The starting design was a nanobody (VHH) of 114 residues, modeled against a surface-adhesin protein E-like domain-containing protein from Sulfuricella sp. All structures and outcomes here were computed rather than measured, so every effect on binding is a prediction.

Target sequence, possibly a single domain of the protein: MRVLAIFFLVGIATFSNAAEWVEVSRISDNTREVDKGSIKGDKPVIAFTSRHVVADSGELKVGRNNVKYMVMEQRVDCAKRTIVVLSSEAQREDGTSISKQRLVGQDDNSVVTGSVDDDILKFVCG

Starting nanobody: QVQLVESGGGLVQAGGSLRLSCAASGSNSIIFRYGWYRQAPGKQRELVAAILLFSGTNYADSVKGRFTLSRDNAKNTVYLQMNSLKPEDTAVYYCNVFSDENYWGQGTQVTVSS

Co-folded model of the target and the binder:
Amino acid sequence: MRVLAIFFLVGIATFSNAAEWVEVSRISDNTREVDKGSIKGDKPVIAFTSRHVVADSGELKVGRNNVKYMVMEQRVDCAKRTIVVLSSEAQREDGTSISKQRLVGQDDNSVVTGSVDDDILKFVCG
Amino acid sequence: QVQLVESGGGLVQAGGSLRLSCAASGSNSIIFRYGWYRQAPGKQRELVAAILLFSGTNYADSVKGRFTLSRDNAKNTVYLQMNSLKPEDTAVYYCNVFSDENYWGQGTQVTVSS
């Protein structure tokens, strides 16, 4: 009986490290994705990883580097309908890092109905 | 680092309009938010409107339908068009840019007389 519990814990706990990108919104040709496996916390406060995917090369730069992905650690409050970016990582098309930043001291933003943030909130709070 | 230059404040009668401008310069970092905050005497600074680079534009409920936030990417400038102004809109308005940290303008006074 205890052998089955050990197999279950090892198998499930270790597989959540791979990203599972799900498209949750669009702005023009750019997309916003959430890593489904990153969604953690107890409602009403949910933490997750999202990314902005840049459609047109050269639209977003850090210095001379073209950004393909802006990966963000975020938090929502499902009850208050607020969202915040906690950290960001700009990545090239091949996924290599351009820069990483911790975003400290920012205020939570109210989520507007019908916005990209509302689509994210609906997905992660769901 | 980022330098912010604000303009457009002043004295206006209730029901009038003002347009605030904030020009940003000096940044090589991604700017995640361009925003306007305001602070009335004895109150906490509050969000008025923000453009979130990847999420669109947010407005405080108290200004929705009366204020419009826009961005001119060519000039690195954000504008706050304030219509149907009320005495309760009287405050110092601060431009905010968020990149690696928050950067704040010097503030511009908006006074709405009855």
């Amino acid at each position: 009986m205890r052998v089955l519990a050990i197999f279950f814990l090892v198998g499930i706990a270790t597989f959540s490290n791979a990203a599972e990108w799900v498209e949750v919104s669009r702005i023009s040709d750019n997309t916003r994705e959430v890593d489904k496996g990153s969604i953690k916390g107890d409602k009403p406060v949910i933490a997750f990883t999202s990314r902005h995917v840049v459609a047109d090369s050269g639209e977003l730069k850090v210095g001379r580097n073209n950004v393909k992905y802006m990966v963000m650690e975020q938090r929502v409050d499902c009850a208050k309908r607020t969202i915040v970016v906690l950290s960001s990582e700009a990545q090239r098309e091949d996924g290599t890092s351009i820069s990483k930043q911790r975003l400290v001291g920012q205020d939570d933003n109210s989520v507007v109905t019908g916005s990209v943030d509302d689509d994210i909130l609906k997905f992660v709070c769901g | 680092q980022v330098q912010l230059v604000e303009s457009g404040g002043g004295l206006v009668q209730a029901g009038g309009s003002l347009r605030l401008s904030c020009a940003a310069s000096g940044s090589n970092s991604i700017i995640f938010r361009y925003g306007w905050y305001r602070q009335a005497p004895g109150k906490q600074r509050e969000l008025v409107a923000a453009i979130l680079l990847f999420s669109g534009t947010n407005y405080a409920d108290s200004v929705k339908g009366r204020f419009t936030l826009s961005r001119d990417n060519a000039k690195n400038t954000v504008y706050l068009q304030m219509n149907s102004l009320k005495p309760e809109d009287t405050a110092v308005y601060y431009c905010n840019v968020f990149s690696d940290e928050n950067y704040w303008g010097q503030g511009t006074q908006v006074t709405v007389s009855s």

Numbering runs sequentially along each chain and follows no antibody scheme. The nanobody sat across the target's strands and neighboring loops. In CDR1, I30 lay against target L60, V62 and M70, F32 covered target M70, S88 and L103, and R33 hydrogen-bonded to target N109. In CDR2, F54 rested on target H52, L60, M70 and M72, S55 met target V116 and hydrogen-bonded to D117, and N58 touched target V112. CDR3 placed F98 against target L103 and Q106.

Each step edited the best design so far. The first, F32T/L52I, ranked lower, and the variant could not be placed reliably on the target. Binder L52 had only grazed target N109 and D117, whereas F32 had covered a largely nonpolar patch. Threonine may have been a poor substitute on that surface, but the two edits were not tested apart.

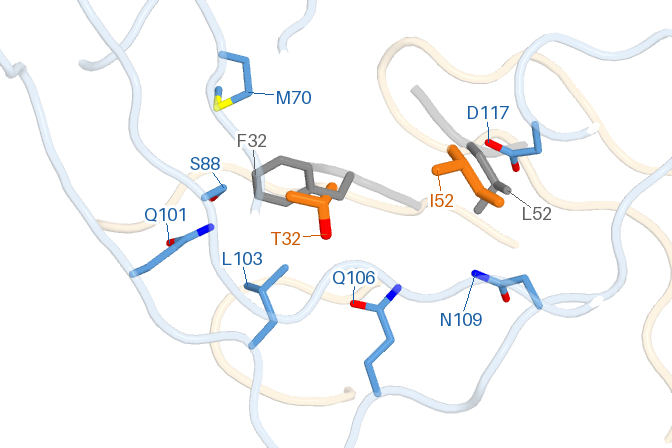
F32T/L52I, with old side chains in gray, new ones in orange, and target residues including M70, L103 and D117 in blue. In every panel, a dashed line is a polar contact in that particular model; only those that persist from model to model count as bonds in the text.

I30Y/N102Y was a predicted loss, with no dependable binding arrangement. Binder I30 had fitted among target L60, V62 and M70, where a larger ring with a polar tip may have been hard to accommodate. The other tyrosine replaced an asparagine that only brushed target G105 and Q106.

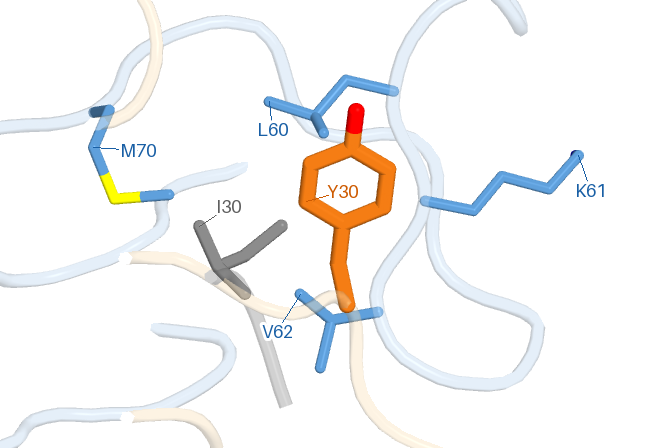
I30Y beside target L60, K61, V62 and M70.

L52R/F98L/D100E/N102K ranked higher and was carried forward. Three marginal positions acquired definite partners. R52 formed a salt bridge with target D117, hydrogen-bonded to the D108 backbone and leaned on N109. K102 paired with target D107 and touched G105, while E100 made a backbone-to-backbone hydrogen bond with target V104. The smaller L98 kept target Q106 but let go of L103. Long, positive side chains plausibly suited this aspartate-rich surface, although no single edit could be credited.

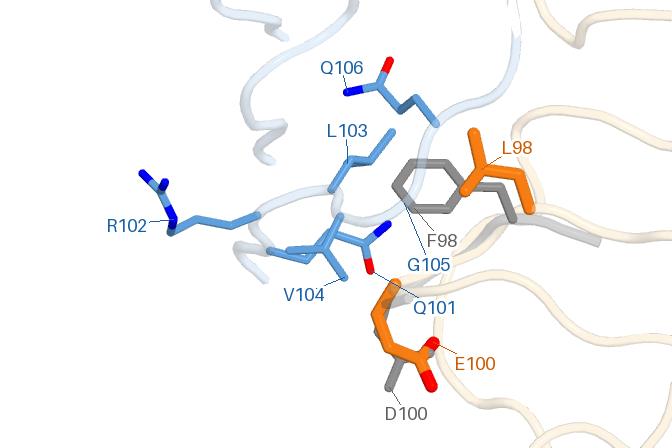
F98L/D100E along target residues Q101 to Q106.

S29L/S55Y/L98N/E100D was expected to reduce affinity. Leucine could not reproduce the hydrogen bond from S29 to target Q101. Y55 gave up serine's bond to target D117 for contacts with I27 and V116 and a hydrogen bond to target R32. N98 touched target L103 in place of Q106, and D100 lost the backbone bond to target V104. The unedited R52 and K102 also lost their links to target D108 and D107, so the added packing apparently did not repay the polar losses.

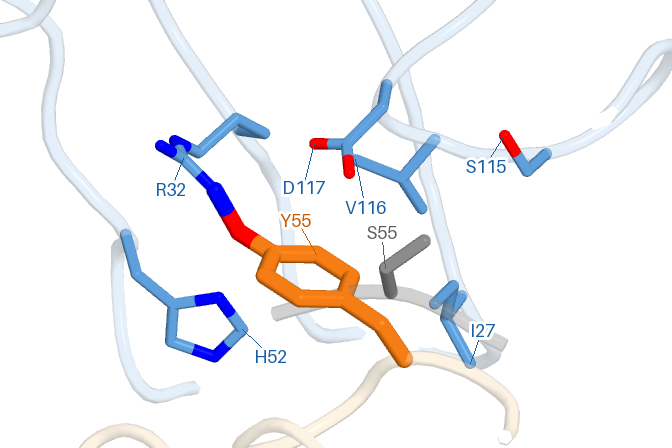
S55Y near target I27, R32, V116 and D117.

F32V/R33L/N58G ranked far worse, and its placement was uncertain. Binder R33 and N58 had been only loosely engaged, but F32 had lain against target S88, Q101 and L103. Shrinking that side chain and removing a positive charge near target D107 could both have contributed.

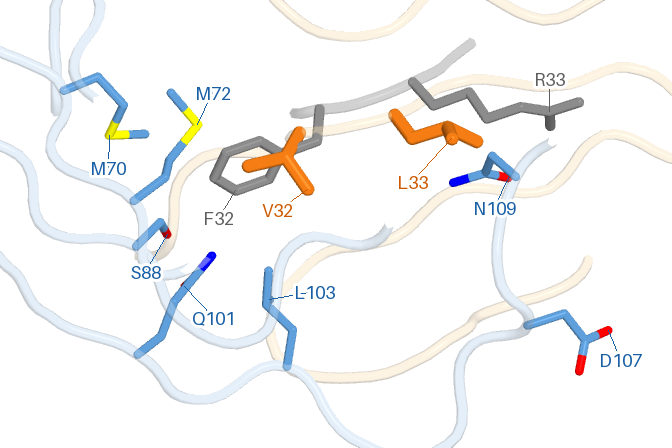
F32V/R33L with target M70, S88, L103 and D107.

I30V/F32P/N58K brought a predicted gain and became the best design so far. V30 kept target L60 and M70, released V62, and hydrogen-bonded through its backbone to target Q101. P32 retained only target L103. Where asparagine had scarcely reached target V112, K58 lay against V112 and D108 and bonded to the backbones of D108 and S110. Binder S29 gained a bond to target S99, although E100 lost its backbone bond and K102 its salt bridge. Lysine's reach may have offset those losses, and an aromatic ring at binder position 32 was evidently dispensable here.

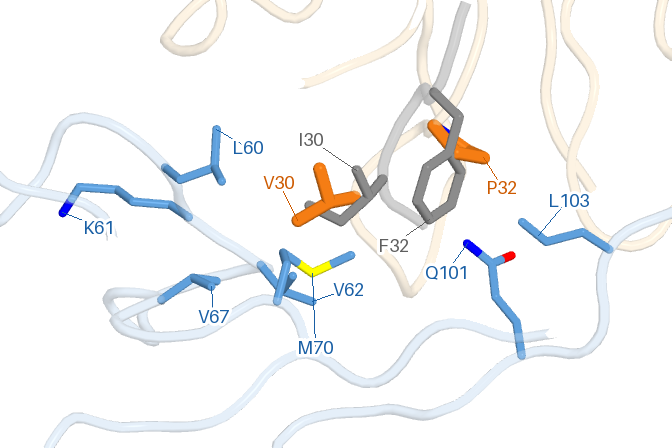
I30V/F32P among target L60, V62, M70, Q101 and L103.

N28R/R52E/L53Y/S99P was predicted to be very harmful and yielded no trustworthy complex. R52 had paired with target D117, so glutamate would have set like charges together. Binder S99 had shared a backbone hydrogen bond with target V104, which proline, with its constrained backbone and missing amide hydrogen, might disrupt. N28 had bonded through its backbone to target S99, and L53 had lacked a steady partner.

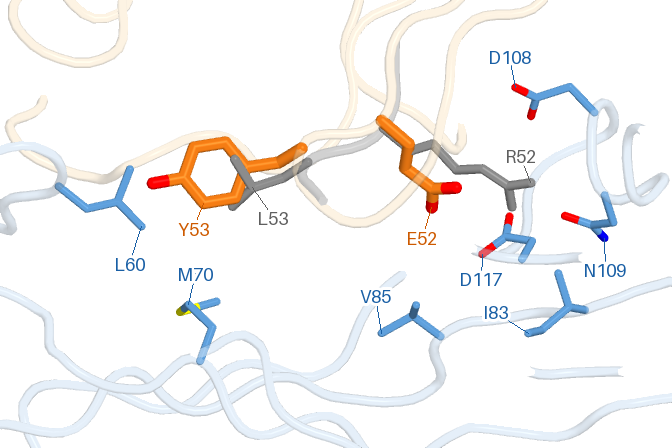
R52E/L53Y laid onto the earlier design's pose, with target L60, M70, I83, D108 and D117.

S29F/G56N ranked much lower, with no settled position on the target. Phenylalanine removed the hydroxyl of a serine that had hydrogen-bonded to target S99 and Q101. Binder G56 had made no consistent contact, so its contacts offered no clue to that edit's role.

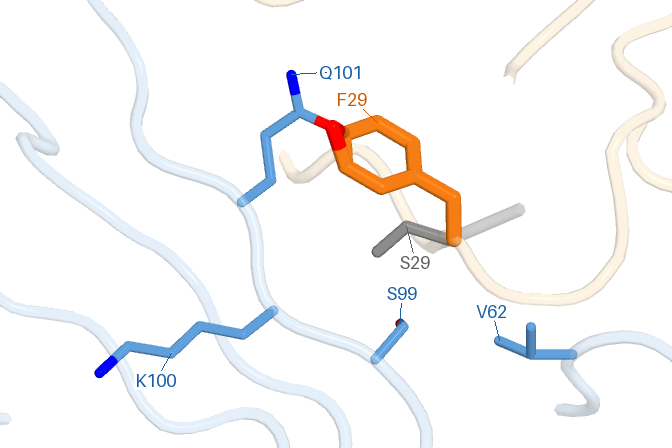
S29F beside target V62, S99, K100 and Q101.

For P32I/G56N, the prediction was a loss. I32 only skimmed target M70, S88 and L103, whereas proline had rested on L103. N56 found target S115, but binder S29 lost its bond to target S99, V30 its bond to target Q101, and R33 a salt bridge with target D108. The cost seemed to lie largely beyond the edited residues.

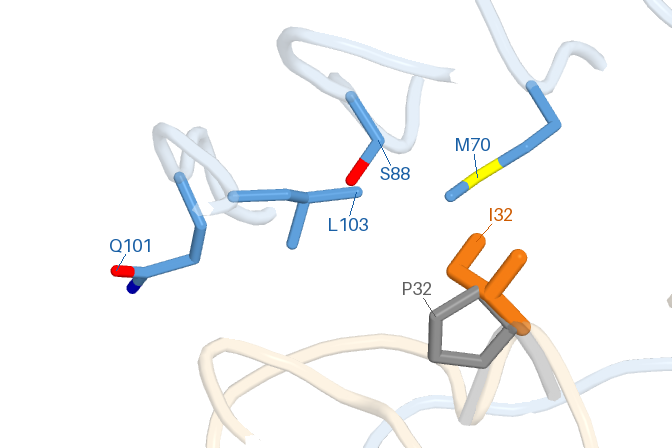
P32I facing target M70, S88, Q101 and L103.

N28D/S29F gave a large predicted loss and could not be positioned with confidence. Both original residues had hydrogen-bonded to target S99, and S29 also to target Q101. Changing the two together may have loosened this part of CDR1 from the target strand.

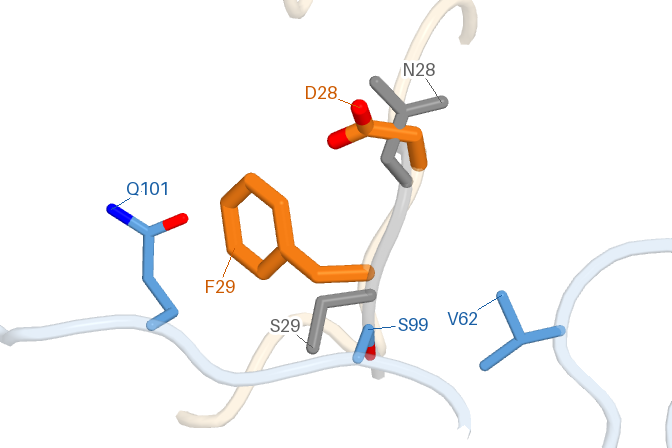
N28D/S29F near target V62, S99 and Q101.

F54Q/K58L ranked far lower, again without a reliable complex. A polar glutamine replaced the ring that had covered target H52, L60 and M70. Leucine, meanwhile, could not donate lysine's hydrogen bonds to the target backbone at D108 and S110. Each edit plausibly mismatched the chemistry of its site.

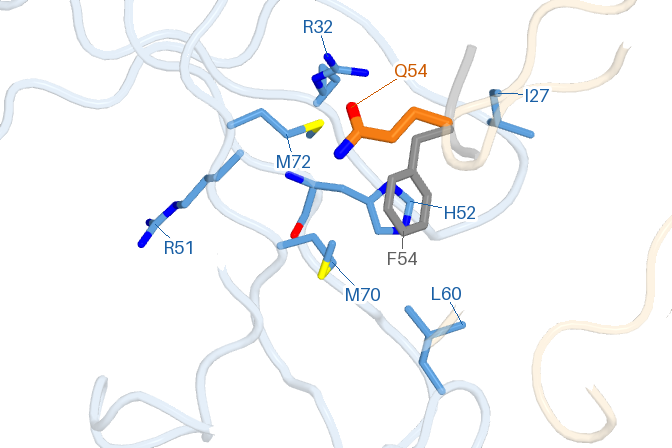
F54Q laid onto the earlier design's pose, with target H52, L60, M70 and M72.

S29F/P32I was expected to enhance affinity and was kept. F29 rested on target Q101 without serine's hydrogen bonds, and I32 engaged target S88 as well as L103. Binder framework residues Y37 and L47 now met target D107, and A50 met target D108. In exchange, R52 and S55 lost their links to target D117, and F54 left target M70. Both edits had appeared in lower-ranked variants with other partners. Together they seem to have seated the nanobody differently, which shows why an edit has to be judged in context.

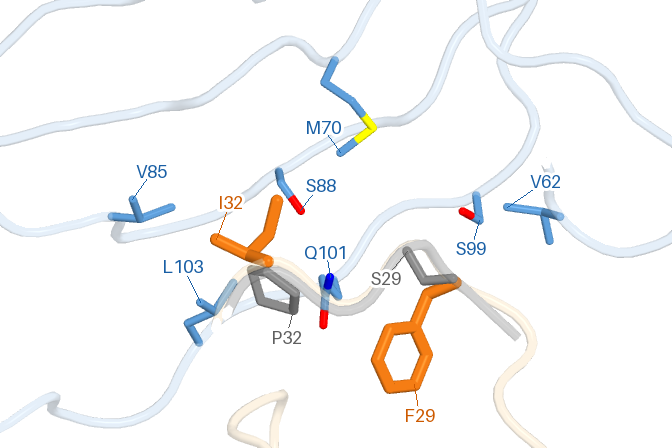
S29F/P32I with target M70, S88, S99, Q101 and L103.

F29P/K58Y was predicted to be strongly harmful. P29 still touched target Q101, but Y58 kept none of lysine's contacts with target D108, S110 and V112. Binder R33 also lost a salt bridge to target D107, though R52 and K102 regained theirs. A weaker hold on the target loop around D108 was a likely cause.

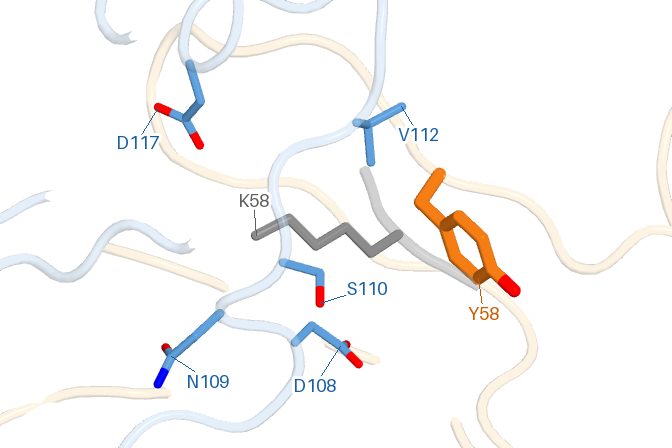
K58Y near target D108, S110, V112 and D117.

I32P/K102Q ranked much worse. Proline kept target L103 but lost S88, and Q102 only grazed target G105, where lysine had lain against V104. Binder L47 and L98 also parted from target D107 and V104, respectively. A few contacts appeared elsewhere, but the result fitted the earlier losses whenever F29 was combined with P32.

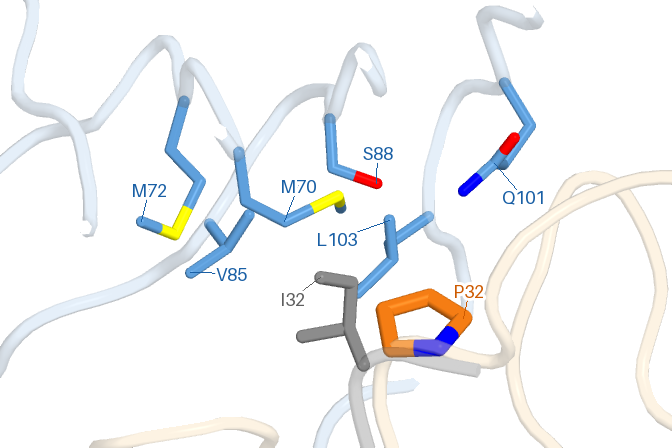
I32P facing target M70, V85, S88 and L103.

R33K/S55R was expected to reduce affinity sharply. Arginine's broad charged group had bridged both target D107 and D108, while K33 held only D107. R55 paired with target D117 but brought positive charge close to target R32, formerly serine's hydrogen-bond partner. Binder Y37, L47 and A50 lost their packing. Repulsion and poorer seating probably outweighed the new salt bridges from K58 and K102.

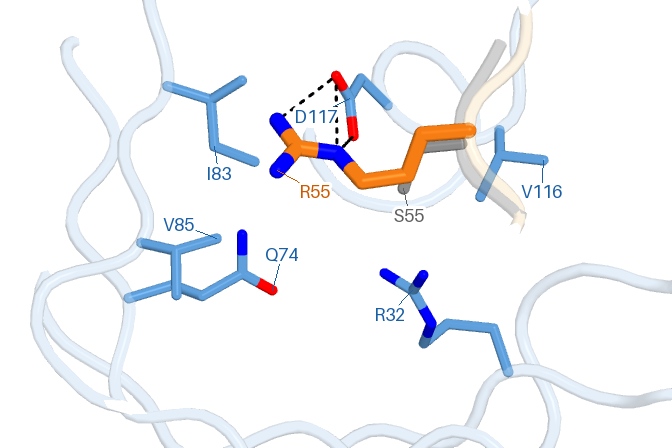
S55R with target R32, V116 and D117.

N28Y/S55K/E100W/K102D produced a large predicted loss and no credible placement. Binder N28 had been peripheral, but K55 again put a positive side chain where serine had bonded to target R32. W100 added bulk where glutamate had lain along target R102, and D102 reversed a charge near the acidic target loop. Any of these could have mattered.

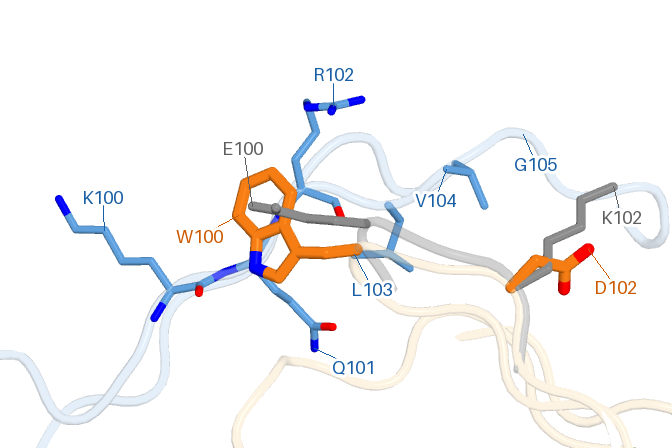
E100W/K102D laid onto the earlier design's pose, along target K100 to G105.

N28T/R33N/E100D ranked lower. T28 remained peripheral, and D100 kept the backbone bond to target R102 but no longer packed against it. N33 lost the salt bridges to target D107 and D108, and binder L47 and A50 withdrew from those residues too. Although R52 regained target D117, the missing charge at binder position 33 seemed the likeliest explanation.

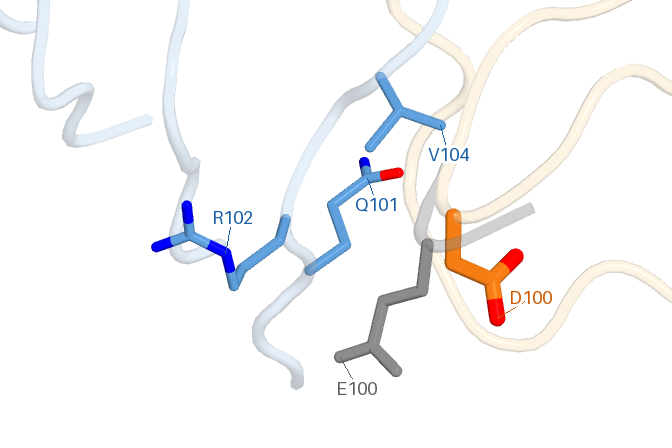
E100D beside target Q101, R102 and V104.

G56N/T57P ranked better and was retained. Where glycine had lacked a partner, N56 lay against target S115 and hydrogen-bonded to the V116 backbone. P57 made no steady contact, and threonine had only brushed target V112. Elsewhere, binder F54 reached target V54, K58 paired with target D117, and N73 bonded to target E59. Since G56N had also featured in two predicted losses, its value may have depended on proline shaping CDR2 or on the altered CDR1.

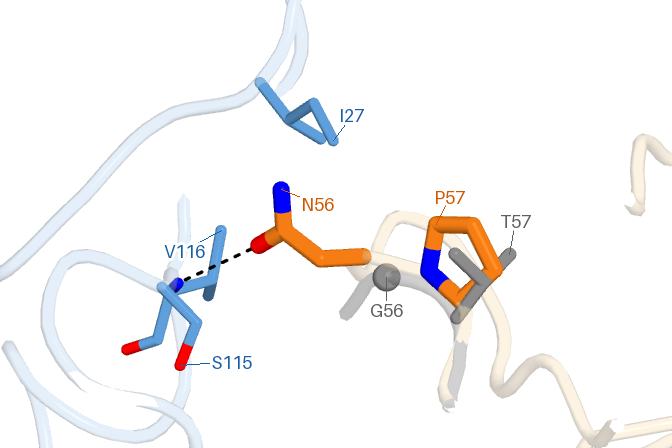
G56N/T57P near target I27, S115 and V116.

That design was the best overall and ranked far higher than the start, with a confidently predicted interface. It carried S29F/I30V/F32I/L52R/G56N/T57P/N58K/F98L/D100E/N102K.

Final nanobody: QVQLVESGGGLVQAGGSLRLSCAASGSNFVIIRYGWYRQAPGKQRELVAAIRLFSNPKYADSVKGRFTLSRDNAKNTVYLQMNSLKPEDTAVYYCNVLSEEKYWGQGTQVTVSS

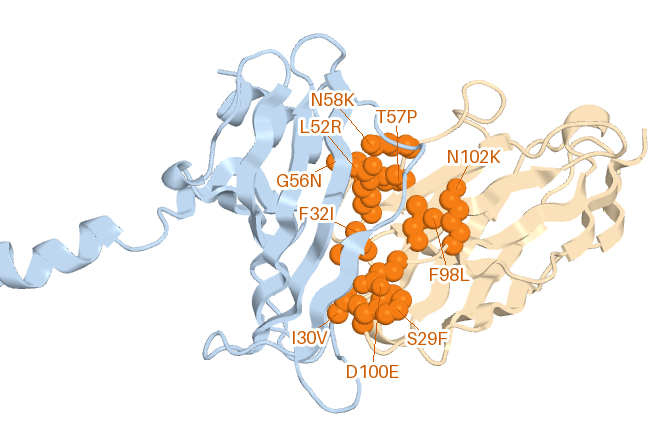
The whole final complex, with the target in pale blue, the binder in pale orange, and side chains that differ from the start as orange spheres.

For this target, the predictions favored nonpolar coverage of the strands and the L60 loop. Binder V30 and L53 shared target L60 and M70, the aromatic F54 lay by target H52 and L60, and I32 covered target S88 and L103. F29, on target Q101, was favored only alongside I32. Around target D107, D108 and D117, the preference was for long, positive hydrogen-bond donors, namely binder R33, R52 and K58, supported by packing from Y37, L47 and A50. Small, neutral, polar side chains suited binder position 55 and, alongside P57, position 56. In CDR3, the backbones of S99 and E100 paired with target V104 and R102.

The predictions disfavored variants that replaced those three positive residues, put a positive charge at binder position 55 beside target R32, made position 54 polar, or placed proline at position 99. Because every step combined edits, these preferences are inferences, and they apply most safely to the combinations in which they appeared.